User: The target is an Asn/Gln amidotransferase domain-containing protein from unclassified Candidatus Nanohaloarchaea.

Target sequence: MDDSQIAEIAIQNQSDLSSEELAVRQANQVEGLQVNDEGEVESFNGDKKEILSQLVEKYEEMMGNVATNLIAEEMKNRDVEASELPEKLSEKI

Starting minibinder: SAPELLETVSLQLVEKIGKIEDKDVRRRLLRDLAGLLKRYAEESGDKRRVRRLFRQLREKARKIENEEARREVLAGLDEAEAEINQ

This is the structural model for those sequences.
């Protein structure tokens, strides 16, 4: 699974939990990540794990550990390998 | 607004927990939910809104099909409300 797809899983999970507009707005605050209004990644420029870690941190700042725990569960359900994930997510799989 | 976000998230979290088969994952998320509800109570400052949210959460929890999950969520809500009111 490529970097953009993994980011989109996290964004979609957060969209389902709160709202698409809020989840996308927070994702666009991550340096190196650009996301359209539909939650699709338009650009992913930088270190994969660093960008994914910052994305998860944005959502965690907003609503606490529940964001991280739910994203990790969704990654597990989609068979995303722990080696593809930042430590914040991989430690929970 | 922050209180309205926490209301929405709490209601969605009850539904999601009810569909999770792994008991350890459910327990972890229930702990997270309790933390969210404590934060909501502190930020809202309105005891009537808090009581209304707990009523809504229980209504949603009663619809959980998995009996074990349903019992766990309802018990977790009771514990969280008790802690908020102490």
């Amino acid at each position: 699974m490529d970097d953009s797809q993994i980011a989109e899983i996290a964004i979609q999970n957060q969209s389902d939990l709160s709202s698409e507009e809020l989840a996308v707005r927070q994702a666009n605050q991550v340096e190196g990540l650009q996301v359209n209004d539909e939650g699709e990644v338009e650009s992913f420029n930088g270190d994969k794990k660093e960008i994914l870690s910052q994305l998860v941190e944005k959502y965690e700042e907003m609503m606490g550990n529940v964001a991280t725990n739910l994203i990790a569960e969704e990654m597990k359900n989609r068979d995303v390998e722990a080696s593809e994930l930042p430590e914040k997510l991989s430690e929970k799989i | 607004s922050a209180p309205e976000l926490l209301e929405t998230v709490s209601l969605q979290l009850v539904e999601k927990i009810g569909k999770i088969e792994d008991k350890d994952v459910r327990r972890r998320l229930l702990r997270d939910l309790a933390g969210l509800l404590k934060r909501y109570a502190e930020e809202s400052g309105d005891k009537r809104r808090v009581r209304r949210l707990f009523r809504q959460l229980r209504e949603k929890a009663r619809k959980i099909e998995n009996e074990e999950a349903r019992r766990e969520v309802l018990a977790g809500l009771d514990e969280a409300e008790a802690e908020i009111n102490q």

Advisor: However plausible they seem, all the structures and binding effects here are predicted rather than measured.

User: The first step is E59→R, in the binder's third helix, where the glutamate has no steady contact with the target. What happens?

Advisor: It scores about level with the starting design, which remains the current lead. Arginine makes no lasting contact either, which probably explains why reversing the charge matters so little.

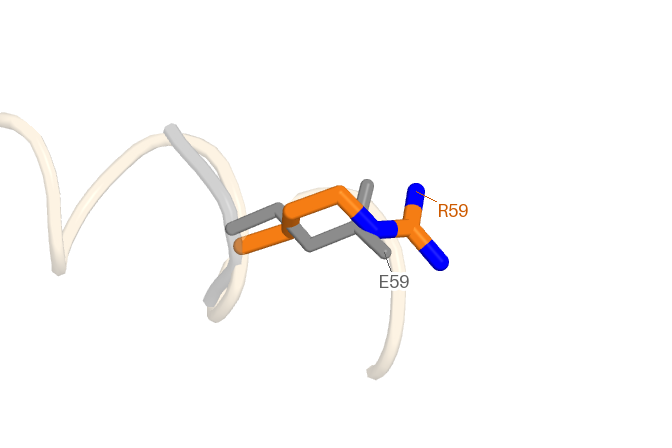
Binder mutation E59→R, with the old side chain gray and the new one orange; target residues, blue in close-ups, are too distant to appear here. These views use one predicted model apiece and draw its polar contacts as dashes; the discussion ignores those that don't recur across predictions.

User: What about L13→N? This first-helix leucine rests against target V66 and L70.

Advisor: The variant is predicted to bind far worse, and its position on the target becomes uncertain. A polar amide likely pays to shed its water beside those greasy side chains, with no hydrogen bond in return.

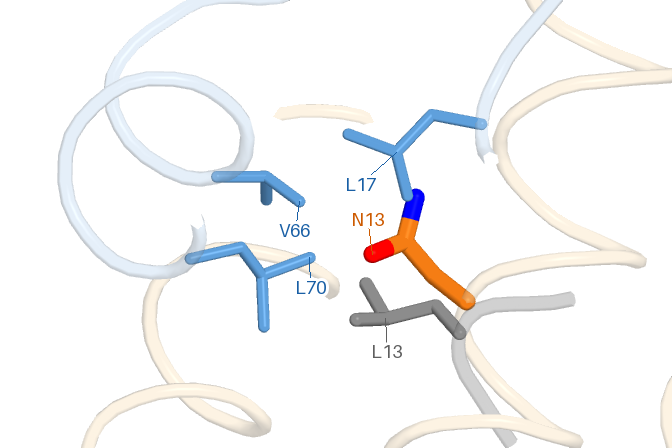
L13→N beside target L17, V66 and L70.

User: In the second helix, L36 touches target V66. How does L36→K fare?

Advisor: It comes out behind in the prediction, with no reliable placement. Lysine's charged tip is probably a poor match for this hydrophobic spot.

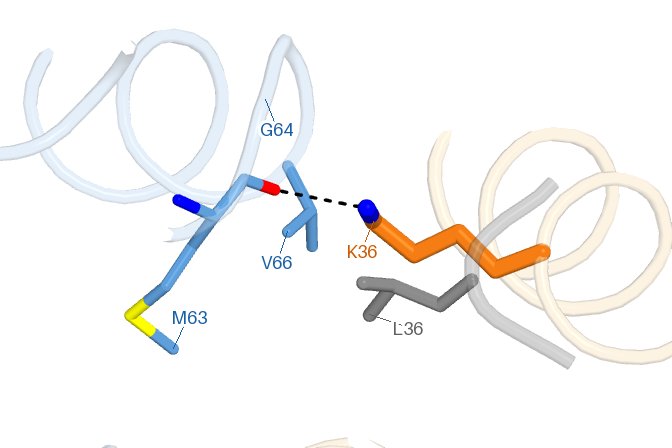
L36→K near target M63, G64 and V66.

User: And L36→S, at that same contact with target V66?

Advisor: That scores far below the current lead, again without a dependable binding arrangement. Together, the substitutions suggest a need for nonpolar bulk: lysine's carbon chain may supply some, while serine offers almost none.

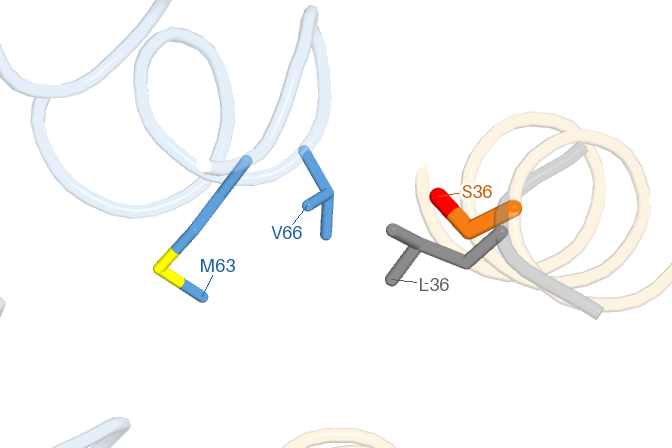
L36→S with target M63 and V66.

User: D32, also in the second helix, lies against target N65 and V66 and hydrogen-bonds to N69. What does D32→V do?

Advisor: It is predicted to destabilize the complex greatly, and no convincing fit emerges. Valine's side chain cannot hydrogen-bond, so losing the link to target N69 may contribute.

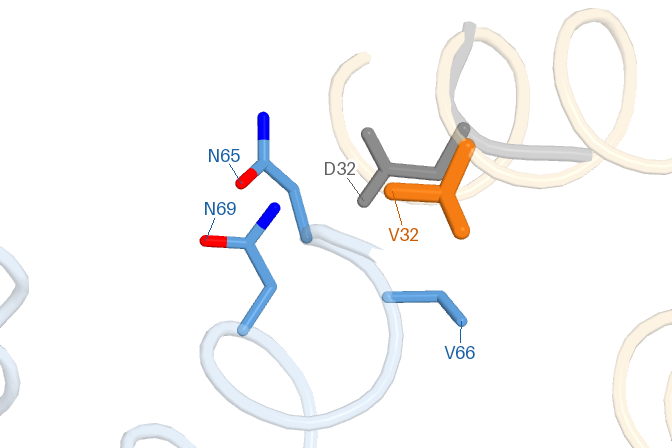
D32→V, laid onto the earlier design's pose, with target N65, V66 and N69.

User: Next is L29→R, replacing a second-helix leucine that leans on target L70.

Advisor: The variant scores below the current lead, and how it would dock is unclear. Arginine likely disrupts the leucine pairing by bringing a large, charged group into it.

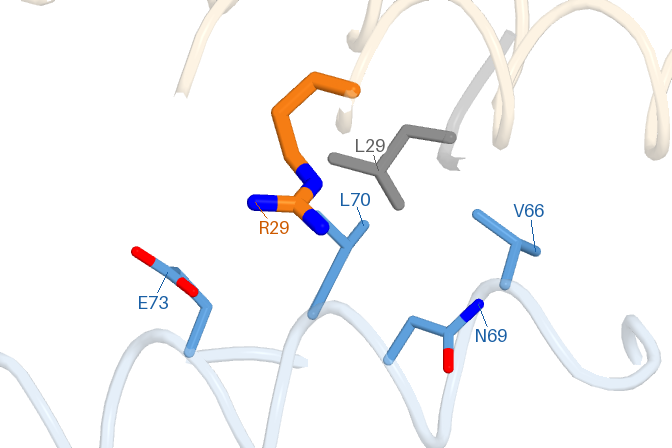
L29→R among target V66, N69, L70 and E73.

User: Farther along that helix, R39 hydrogen-bonds to the backbone of target M62. How about R39→H?

Advisor: The modelled interface deteriorates. Histidine keeps no steady hold on the target, and binder L36 also loses its contact with target V66. The shorter side chain probably cannot reach the backbone as arginine does.

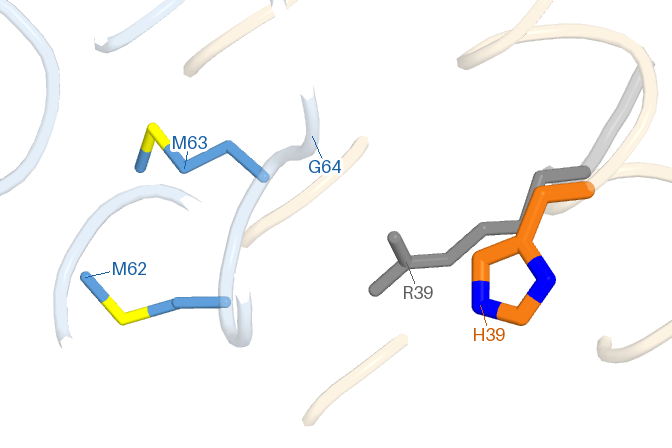
R39→H near target M62, M63 and G64.

User: Back at D32, which touches target N65 and V66 and bonds to N69, what follows from D32→N?

Advisor: Predicted binding is far worse, and the binder cannot be placed with confidence. Asparagine is similar in shape and can hydrogen-bond, so polarity alone seems insufficient. With valine also scoring poorly, the likely requirement is the carboxylate itself, for its charge or its paired acceptor oxygens.

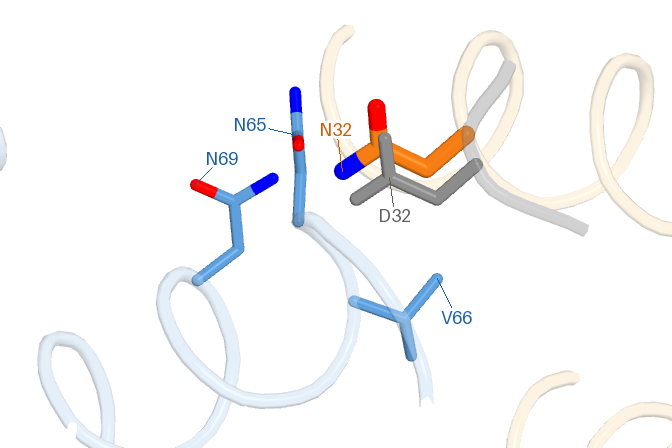
D32→N facing target N65, V66 and N69.

User: K16, in the first helix, lies against target L17 and L70. What is the result of K16→M?

Advisor: It comes out behind in the prediction. Methionine keeps those contacts and also touches target D16, so packing does not explain the drop. Perhaps lysine's positive charge is useful near that acidic residue.

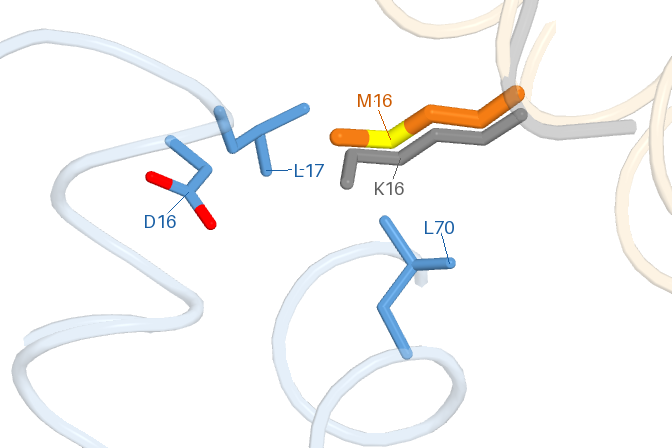
K16→M with target D16, L17 and L70.

User: What about L5→G? This leucine, early in the first helix, nestles against target S18, L22 and M62.

Advisor: The mutation is predicted to destabilize the complex, leaving its geometry in doubt. Glycine has no side chain to cover that patch, and its flexibility may also loosen the helix.

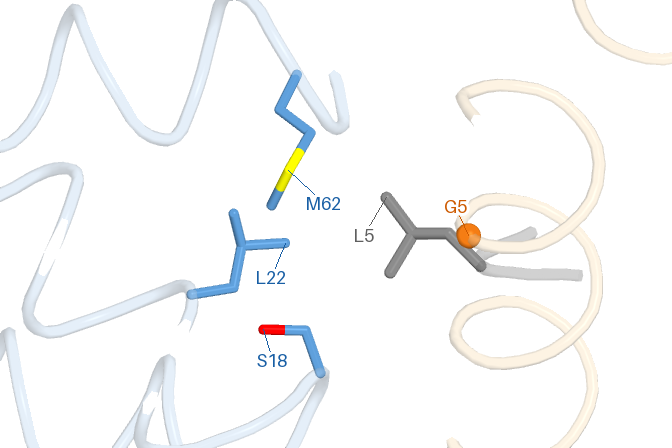
L5→G beside target S18, L22 and M62.

User: In the second helix, R28 rests on target N69. How does R28→N compare?

Advisor: It scores below the current lead. Asparagine makes no persistent target contact, and binder L36 loses touch with target V66. Arginine's length probably lets it lie across the target's surface.

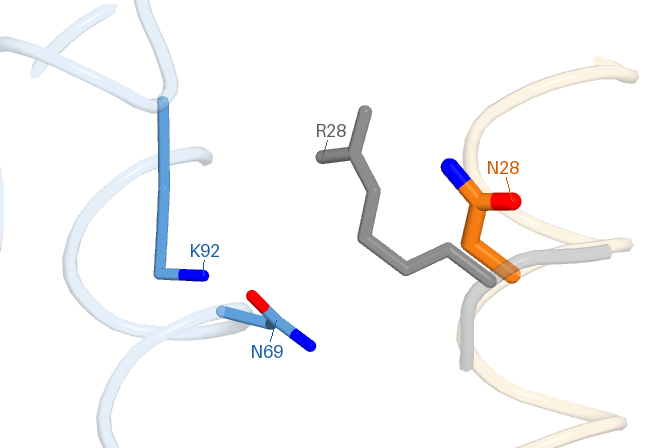
R28→N with target N69 and K92.

User: A2, at the start of the first helix, has no regular contact with the target. What does A2→M do?

Advisor: The modelled interface improves, and this variant becomes the current lead. Methionine just brushes target M62. It may extend the hydrophobic patch around binder L5, though such a light contact is only a tentative explanation.

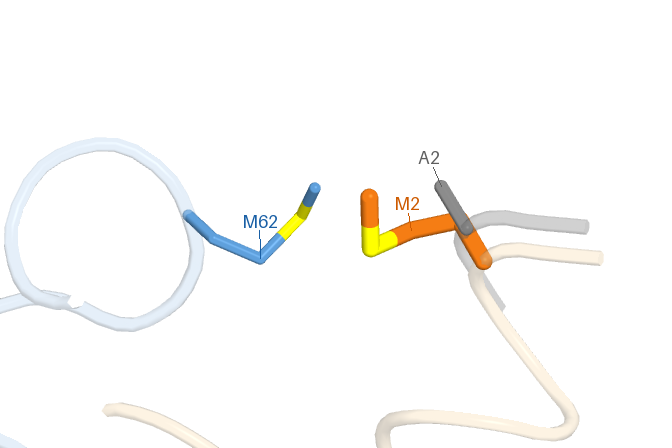
A2→M near target M62.

User: Q12, in the same helix, hydrogen-bonds to the backbone of target D16. What happens with Q12→N?

Advisor: It scores far above the current lead and takes its place, with M2 carried forward. Asparagine bonds to the backbone of both target D16 and L17 and packs against L17, while binder K16 gains contact with target D16. Being one carbon shorter likely puts the amide in better register with that backbone.

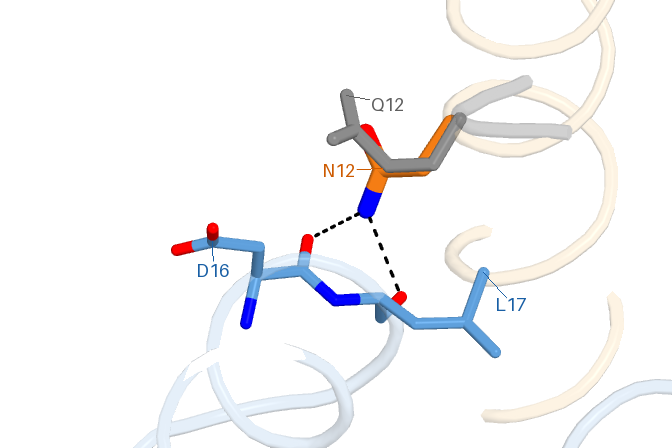
Q12→N alongside target D16 and L17.

User: And R48→G, in the third helix, where the arginine makes no steady target contact?

Advisor: The prediction is essentially unchanged, so the current lead stays. Glycine does not engage the target either, probably because this position lies away from the interface. Binder D32 picks up contact with target N65, with no evident benefit.

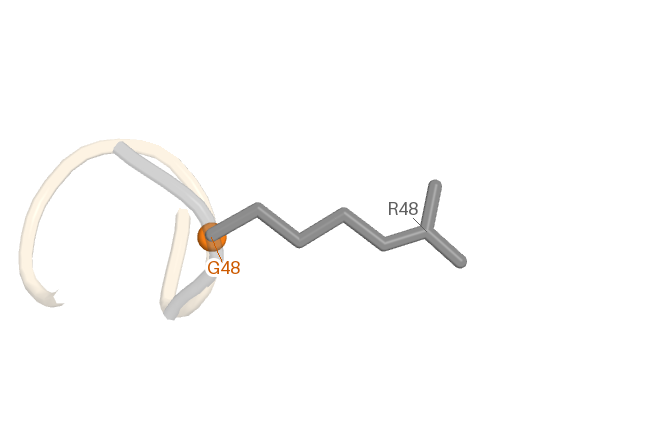
R48→G, with no target residue near enough to draw.

User: Returning to the first-helix L13, which rests on target V66 and L70, how does L13→A fare?

Advisor: It is predicted to bind better and becomes the current lead, retaining M2 and N12. Alanine only grazes target L17, V66 and L70, but its neighbours gain: binder K16 forms a salt bridge with target D16, L29 reaches target N69, and D32 touches target N65.

A small nonpolar side chain may let the helices settle closer. That would mean asparagine's trouble here was polarity more than lost bulk, although it was tried before M2 and N12 were present.

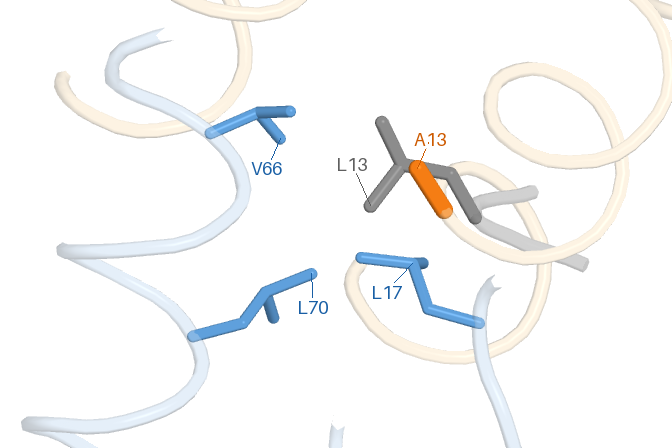
L13→A beside target L17, V66 and L70.

User: E67, in the fourth helix, has no lasting contact with the target. What about E67→P?

Advisor: It scores about the same as the current lead and is not kept. Proline makes no steady contact either. It can disturb a helix, but any such effect here seems not to reach the interface.

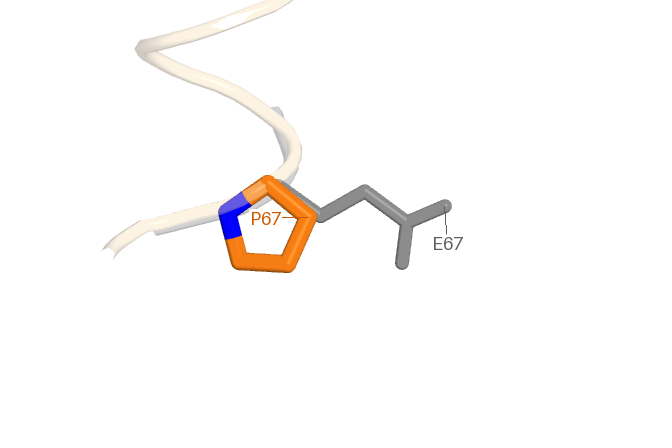
E67→P, with no target residue close enough to show.

User: Which design is best overall, and what does this target want from a binder?

Advisor: The best combines A2→M, Q12→N and L13→A. It scores far above the starting design, with a confidently predicted interface.

Final sequence: SMPELLETVSLNAVEKIGKIEDKDVRRRLLRDLAGLLKRYAEESGDKRRVRRLFRQLREKARKIENEEARREVLAGLDEAEAEINQ

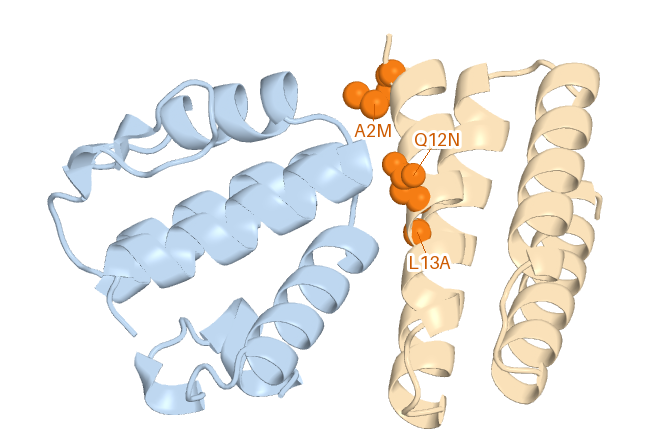
The whole final complex, with the target pale blue, the binder pale orange and the side chains that differ from the start as orange spheres.

The predictions favor hydrophobic packing from the binder's first two helices, supported by precisely placed polar groups. In the final model, binder M2 and L5 cover target M62, with L5 also touching L22. Binder L29 meets target V66, N69 and L70, and binder L36 now rests on target M63. Binder V9 packs against target L17, S18 and M63, and I20 against target E73, though neither position was varied. At binder position 13, small, nonpolar alanine is preferred.

Among the binder's polar residues, the predictions favor asparagine at 12 for the backbone of target D16 and L17, lysine at 16 to pair with target D16, and aspartate at 32 to bond with target N69. Long arginines suit 28 and 39, reaching target N69 and the M62 backbone respectively.

They argue against polar or charged replacements at binder positions 13, 29 and 36, stripping the side chain from 5, neutralizing 16 or 32, and shortening either arginine. The mutations tried in the third and fourth helices leave predicted binding about where it was.